Designing a minibinder against beta-lactamase

The target is beta-lactamase: MRWLLPLLFWSLSLLANDDATLAKLFDDFGVKGTMVIESLDGKESFVYNEARAKMPLLPASTFKIPNTLIALEEGVVNEKSLIVWDKVKRSIPAWNQDQTLESAFKTSCVWCYQKFARHIGLEKYDSYLKKLHYGNEKTGNDVERFWLDGKLRISAYEQSAFLKKLYTNDLPFAQKHLDFLKKIMIDEQGANYTVRAKTGWAVPKDAEHHGWYVGYVESSKGVYFFATNLLTPSSDELPLRKSITLDALRYKKLLE

The starting binder is: DELERQYDRFIILAKILRKRMRKLRKALKKGDDSDKAERLYERVKKRYKFLKRKYKKAKKQLKNNPRGRRVLRGMKKALKSTKELLKEYKKR

Computed backbone of the complex, before any changes:
């Protein structure tokens, strides 16, 4: 029986499947996690740690990408809405004030989107998640927390696939809502490139903490979708989500 | 260029270490020996060991580069300060 060879083959396969540039970056930053970078035409894929890239994980604030579209489509909020602060002081100073939809997205304002979620309701969320094919499509029973510590799960590969649907407008939302979301997702720009992205940080009580940076880049070399997930046991490591991703895009010549 | 990328990465990682060092130094001044302080010590120690390894690699790569000398000086200073703090905490 040659089944002892599968363990050695698995180790070699893992090494052979990792993009060398991405592997070096993870070592250089001293972080653990996964990264997926995929071209629009599906002909290029750069992956580090494919096992984790397939792992279903809490989306945390990366769910604000589809949730903004759902909130706009349901009319719970519009581009000009004032989101009035409930006067509850929270640990993130930027959250302790009135918001617009744009500022709520940019500051990752959880209470803002919880307010939207209460008005949207679980039935509509279940319907949208199925239409969108978003991750495991499960909300469970908590309308305010299903993306934070509830049942919703999405892998790095699935993040990339969803972002491709967003880019190609292959989602059941009015074009004006898609355009608005894409506008507020702009995170980095140069002369010949634009990076659109969202961060996330999952802090479940009973599981490992992890951080997301997911989005896409439009460059002279084409459009590429990315999803980075880092193990992030403390908040001081959160800046590394974006830093490692931008370095990966630079090494792949996607910020030109 | 690649040198600028390596420097920028080290600067980011050094900023994380410096924030942790400030918290640990504050805990040491107060005589804080809680589990929280011990976890902070371990995080500082882990990041120090990582950056020390990266410094050794950078030293080999940059020894003949005039711009690298400044980078190496900054790295060395941060590591020395961290080493002394870790020793002081361990002796408490």
């Amino acid at each position: 029986m040659r089944w002892l060879l599968p363990l050695l083959f698995w180790s070699l396969s893992l090494l052979a499947n990792d993009d060398a540039t991405l592997a070096k970056l993870f070592d250089d930053f001293g972080v653990k996690g996964t990264m997926v970078i995929e071209s629009l035409d599906g002909k290029e894929s750069f992956v580090y740690n494919e096992a984790r890239a397939k792992m279903p994980l809490l989306p945390a604030s990366t769910f604000k990408i589809p949730n903004t579209l759902i909130a706009l489509e349901e009319g719970v909020v519009n581009e000009k809405s004032l989101i009035v602060w409930d006067k509850v002081k929270r640990s993130i100073p930027a959250w302790n004030q009135d918001q617009t939809l744009e500022s709520a997205f940019k500051t990752s304002c959880v209470w803002c989107y919880q307010k939207f979620a209460r008005h949207i309701g679980l039935e509509k969320y279940d319907s949208y998640l199925k239409k969108l094919h978003y991750g495991n499509e499960k909300t469970g029973n908590d309308v305010e927390r299903f993306w934070l510590d509830g049942k919703l799960r999405i892998s790095a590969y699935e993040q990339s696939a969803f972002l491709k649907k967003l880019y190609t407008n292959d989602l059941p939302f009015a074009q004006k809502h898609l355009d608005f979301l894409k506008k507020i997702m702009i995170d980095e720009q140069g002369a010949n490139y634009t990076v659109r992205a969202k961060t996330g940080w999952a802090v479940p009580k009973d599981a490992e903490h992890h951080g997301w940076y997911v989005g896409y880049v439009e460059s002279s070399k084409g459009v590429y979708f990315f999803a980075t997930n880092l193990l992030t046991p403390s908040s001081d490591e959160l800046p590394l989500r974006k830093s490692i991703t931008l370095d990966a895009l630079r090494y792949k010549k996607l910020l030109e | 260029d690649e040198l600028e990328r390596q420097y920028d990465r080290f600067i980011i990682l050094a900023k994380i270490l410096r924030k942790r060092m400030r918290k640990l130094r504050k805990a040491l001044k107060k005589g804080d020996d809680s589990d929280k302080a011990e976890r902070l010590y371990e995080r500082v120690k882990k990041r120090y060991k990582f950056l020390k390894r990266k410094y050794k690699k950078a030293k080999k790569q940059l020894k003949n580069n005039p711009r690298g000398r400044r980078v190496l000086r900054g790295m060395k200073k941060a590591l020395k300060s961290t080493k002394e703090l870790l020793k002081e905490y361990k002796k408490r």

All structures and outcomes here are computed predictions, and none has been checked by experiment.

What happens with the binder replacements Arg9Lys/Arg47Tyr? The candidate ranks far worse than the start, which remains the running best. Arg9, on the binder's first helix, forms salt bridges with target Asp28 and Asp247. Arg47, on its second helix, pairs with target Glu237 and hydrogen-bonds to the backbone of target Phe29. The candidate cannot be placed reliably, so its contacts are unknown. Lysine lacks arginine's broad hydrogen-bonding head and tyrosine lacks its charge, and either loss could matter.

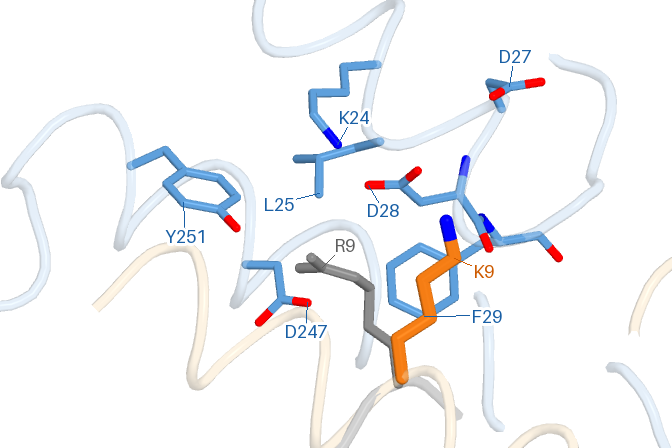
Arg9Lys is laid onto the earlier pose near target Asp28, Phe29 and Asp247, with the old side chain gray, the new one orange and target residues blue. Dashes in these pictures mark polar contacts in a single prediction; the text counts only contacts that most of the models share.

How does Glu2Phe/Arg9Tyr/Ile12Leu fare? It is strongly disfavored by the calculation and is dropped. Along the binder's first helix, Glu2 originally hydrogen-bonds to target Tyr251, and Ile12 grazes target Leu240 and Ser243. No dependable arrangement emerges afterward. A neutral tyrosine cannot reproduce the salt bridges of binder Arg9, a plausible cause that cannot be separated from the other replacements.

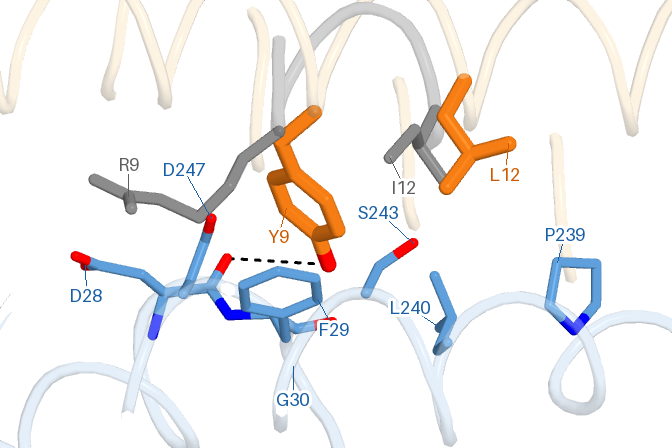
Arg9Tyr and Ile12Leu are shown with target Asp28, Phe29, Leu240 and Asp247.

What comes of Arg5Asn/Arg47Ser/Arg53Lys? This candidate underperforms by a wide margin in silico and is set aside. Binder Arg5 lies against target Arg250 despite their shared charge, while binder Arg53 has no lasting contact. The new placement is too uncertain to interpret, but short, neutral serine is unlikely to match binder Arg47 in reaching target Glu237.

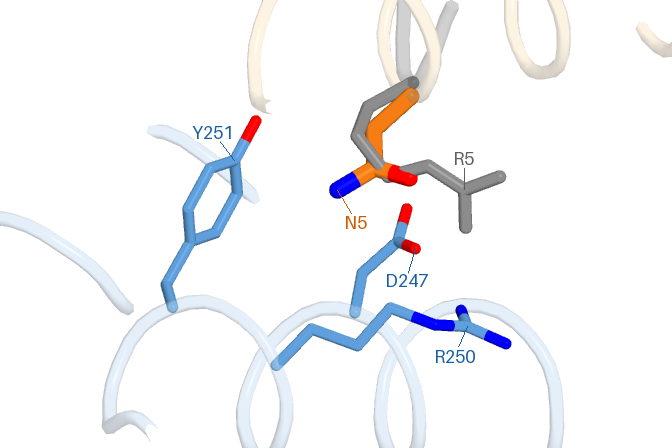
Arg5Asn is laid onto the earlier pose beside target Asp247, Arg250 and Tyr251.

What does Phe50Gln/Lys54Tyr do on the second helix? It ranks about level with the running best and is not adopted. Binder Phe50 rests against target Phe29 and Gly30, whereas glutamine touches only Gly30. Tyrosine stays against target Asp28 but gives up the lysine's salt bridges to Asp27 and Asp28. Binder Lys57 now pairs with target Asp28, which may compensate.

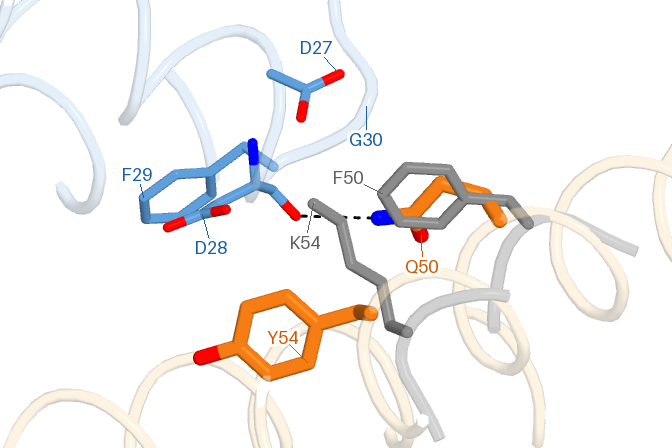
Phe50Gln and Lys54Tyr appear with target Asp27, Asp28, Phe29 and Gly30.

Where does Ile12Phe/Leu13Val/Lys54Asp rank? It is far inferior by the score, so the start stands. Binder Leu13 originally nestles against target Phe29 and Leu240, and the candidate yields no trustworthy pose for comparison. Valine may fall short of that hydrophobic patch, phenylalanine may crowd it, and aspartate could be repelled by target Asp27 and Asp28.

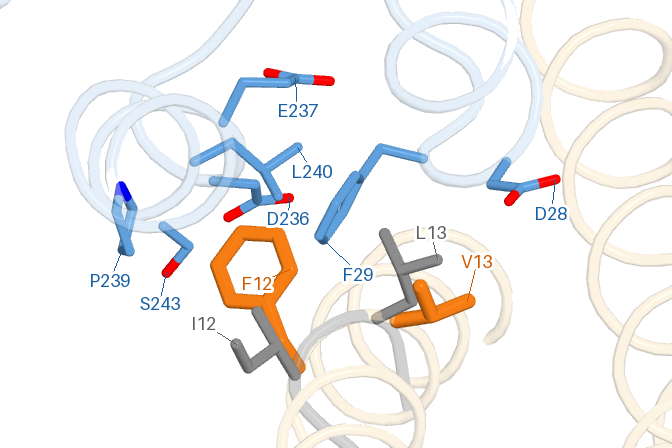
Ile12Phe and Leu13Val are drawn with target Phe29, Pro239 and Leu240.

What is the effect of Ile11Ala/Phe50His/Arg53Lys? The candidate is strongly favored by the calculation and becomes the running best. Binder His50 keeps the ring contact with target Phe29 and Gly30 and adds hydrogen bonds to the backbone of target Asp27 and Gly30. A polar ring seems well suited to this spot, where a target helix gives way to a loop. Binder positions 11 and 53 make no consistent contact before or after, so histidine is the likeliest contributor, though it is not tested alone. Elsewhere, binder Glu2 gains a salt bridge to target Lys24.

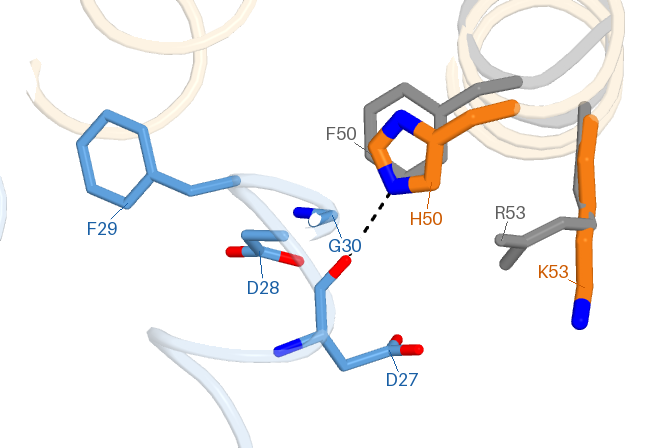
Phe50His and Arg53Lys are shown with target Asp27, Asp28, Phe29 and Gly30.

How does Arg9Glu/Phe10Leu compare? It ranks worse and is discarded. Reversing the charge at binder position 9 removes the bridges to target Asp28 and Asp247. The glutamate pairs with target Arg250 but sits near the like-charged Asp247. Leucine loses the faint touch that binder Phe10 makes on target Asp28. The whole binder shifts, suggesting that its Arg9 helps set the pose.

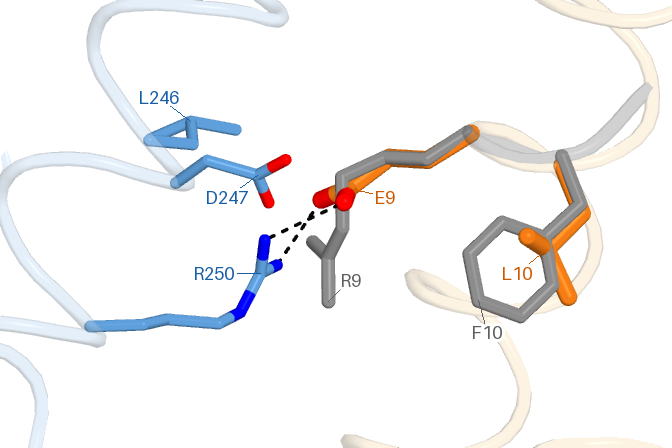
Arg9Glu and Phe10Leu appear with target Leu246, Asp247 and Arg250, with the old binder laid onto the new pose.

What follows from Arg5Met/Ala14Thr? This pair is computed to be favorable, and both replacements join the running best. Binder Met5 lies along target Asp247, Arg250 and Tyr251, where arginine had put a positive charge beside Arg250. A flexible, neutral chain plausibly covers this helix surface without the repulsion. Binder position 14 stays off the interface, although an indirect contribution remains possible.

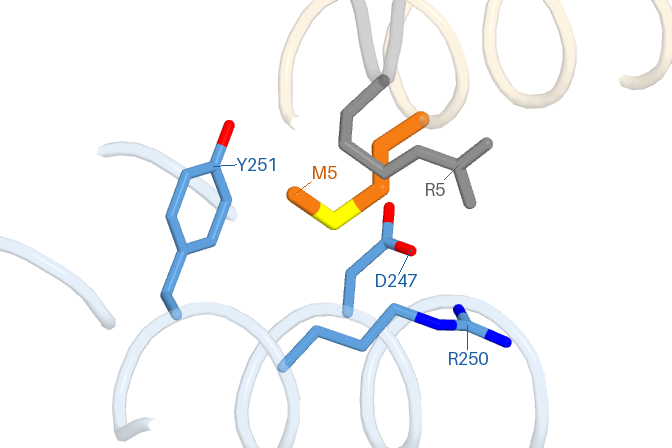
Arg5Met is shown beside target Asp247, Arg250 and Tyr251.

How is Lys19Asn/Asp35Pro rated? The calculation is essentially indifferent, and the running best stays. Asparagine removes only a glancing contact between binder Lys19 and target Asp236. Binder position 35, on the second helix, has no stable target partner in either form.

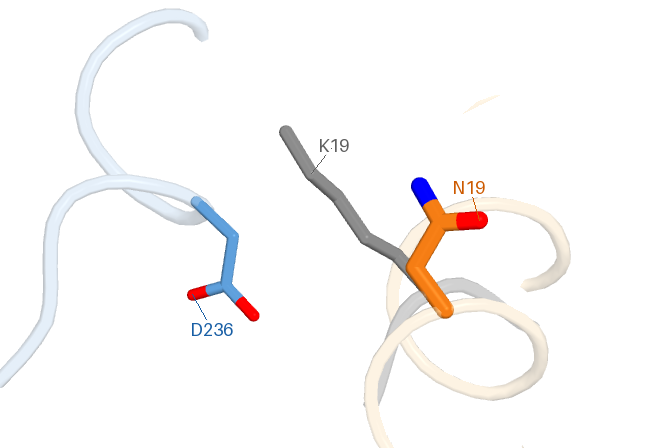
Lys19Asn is drawn with target Asp236.

What happens with Ile12Phe/Arg47Gln? The pair is computed to be highly unfavorable and is not kept. Binder Phe12 retains contact with target Leu240 and adds Pro239, while binder Leu13 loses touch with Leu240. Glutamine at binder position 47 forfeits both the bridge to target Glu237 and the hydrogen bonds to the backbone of target Phe29 and Gly30. That loss is the more evident explanation, though phenylalanine's bulk may contribute.

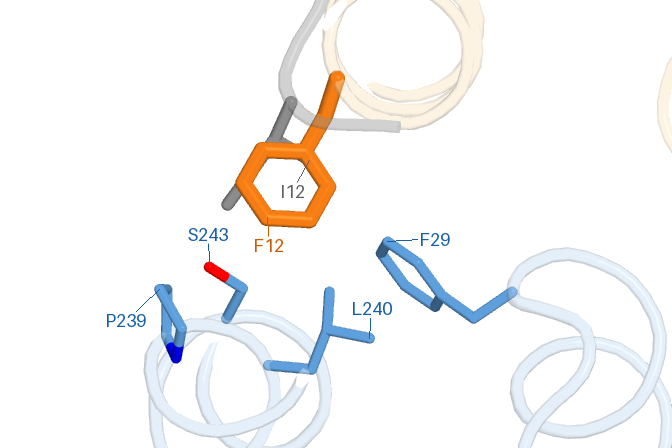
Ile12Phe appears with target Phe29, Pro239, Leu240 and Ser243.

Where does Met5Pro/Lys54Arg land? It underperforms in silico, leaving the running best unchanged. Proline only brushes target Asp247, Arg250 and Tyr251, which methionine covers, and it may also distort the binder's first helix. Binder Arg54 preserves the bridges to target Asp27 and Asp28 and adds a hydrogen bond to the Asp27 backbone, so proline is the likelier liability.

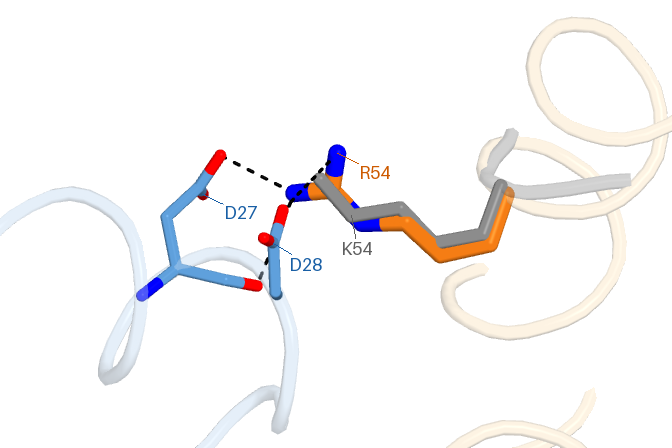
Lys54Arg is shown with target Asp27 and Asp28.

What comes of Ile12Leu/Arg20Gln? The candidate is superior by the score and takes over as the running best. Binder Leu12 reaches target Pro239 as well as Leu240. Farther along the first helix, Gln20 trades arginine's salt bridges to target Asp236 and Glu237 for hydrogen bonds and still bonds to target Ser234. Binder Lys23 picks up a bridge to Asp236, while binder Arg47 loses its bonds to the target backbone. A better hydrophobic fit, the rearranged polar network or both could explain the gain.

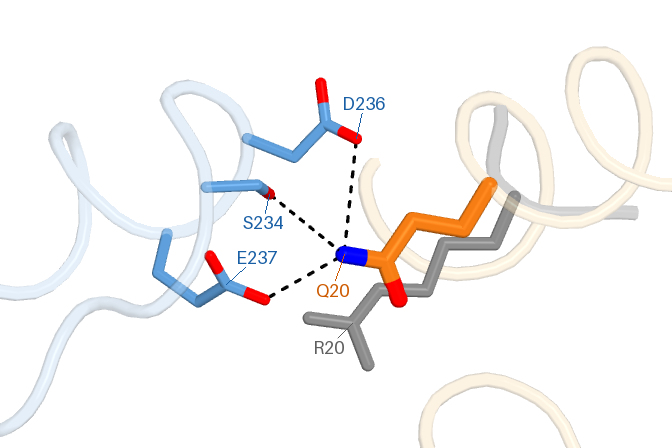
Arg20Gln is drawn with target Ser234, Asp236 and Glu237.

How does Arg43Val/Arg73Lys fare? It roughly ties in silico and is not carried forward. Valine at binder position 43 leans on target Pro233 as arginine does, so this contact appears not to need a charge. Position 73, on the binder's third helix, stays out of the interface.

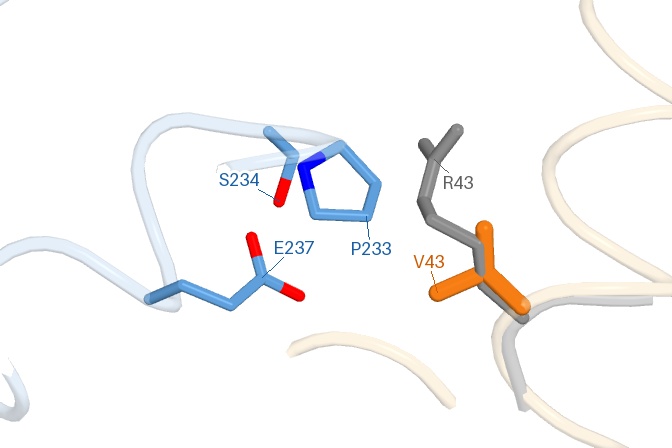
Arg43Val appears with target Pro233, Ser234 and Glu237.

What is the effect of Glu4Gln/Asp8Asn? The candidate is comparable by the score, and the running best holds. Both replacements remove negative charge from the binder's first helix, but neither position engages the target before or after, which may be why little changes.

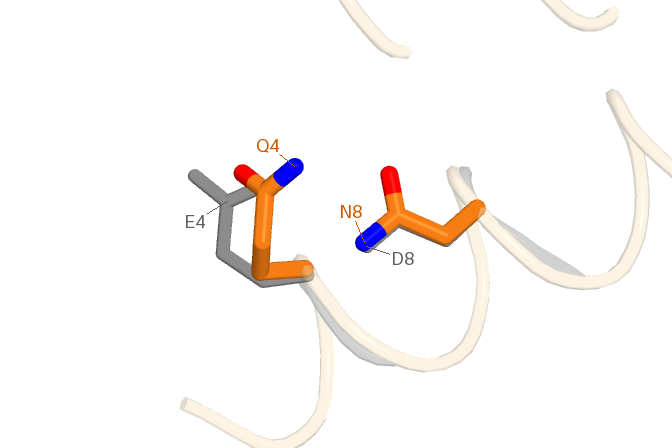
Glu4Gln and Asp8Asn are shown with no target residue close enough to draw.

How does Asp35Pro/Lys49Glu compare? It ranks much the same and is left aside. Neither of these positions on the binder's second helix has a lasting target contact in either version, and even a proline and a charge reversal seem tolerated there.

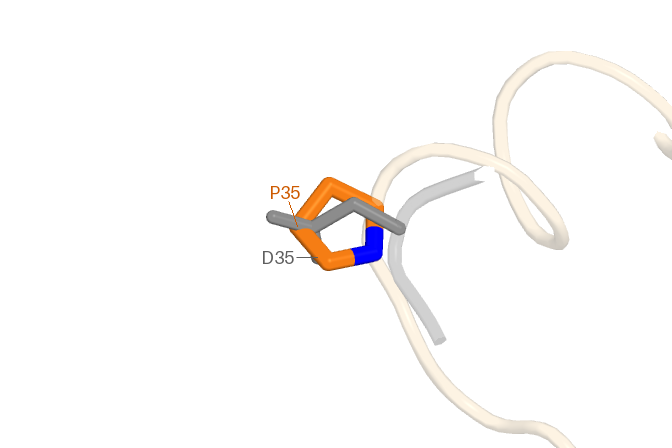
Asp35Pro is shown with no target residue near enough to include.

What does Arg43His/Arg47Tyr do? It is disfavored by the calculation and is not adopted. Binder His43 keeps the contact with target Pro233, and both new side chains hydrogen-bond to target Glu237. However, the salt bridge from binder Arg47 disappears, as does the bond from binder His50 to the backbone of target Asp27. Neutral hydrogen bonds seem an incomplete substitute for the charge at binder position 47.

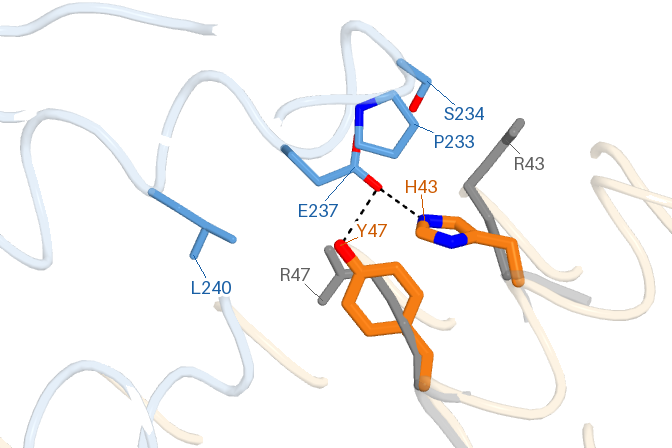
Arg43His and Arg47Tyr are drawn with target Pro233, Ser234, Glu237 and Leu240.

Which design is best overall? The one carrying Arg5Met/Ile11Ala/Ile12Leu/Ala14Thr/Arg20Gln/Phe50His/Arg53Lys ranks far better than the start, and its interface is predicted with confidence.

Its sequence is: DELEMQYDRFALLTKILRKQMRKLRKALKKGDDSDKAERLYERVKKRYKHLKKKYKKAKKQLKNNPRGRRVLRGMKKALKSTKELLKEYKKR

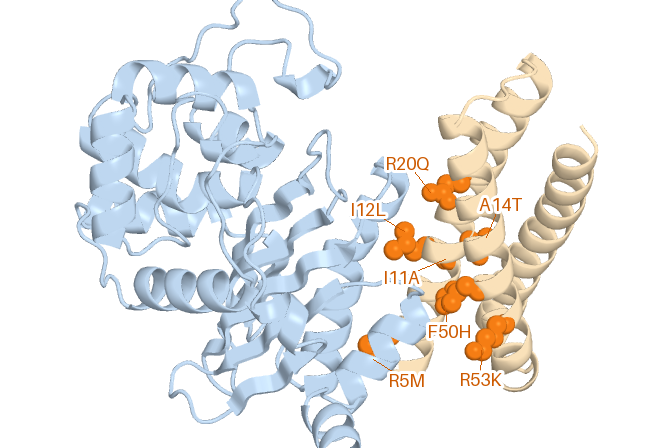
The final complex shows the target in pale blue and the binder in pale orange, with side chains that differ from the start as orange spheres.

What does this target want from a binder? The predictions favor positive charges facing its acidic residues: binder Arg9 for target Asp28 and Asp247, and binder Arg47 for target Glu237. Every candidate replacing either arginine ranks lower, though each also carries other replacements. Binder Lys54 complements target Asp27 and Asp28 but appears more negotiable.

They also favor nonpolar side chains along the first helix, with binder Leu12, Leu13 and Ile16 covering target Phe29, Pro239 and Leu240, and binder Met5 beside target Arg250 and Tyr251. Hydrogen bonds complete the preferred interface, from binder His50 to the target backbone around Gly30 and from binder Gln20 to target Ser234, Asp236 and Glu237.

With the caution that all replacements come in groups, the predictions argue against giving up either key arginine, and against proline at binder position 5, phenylalanine at 12, or an acidic side chain at 9 or 54.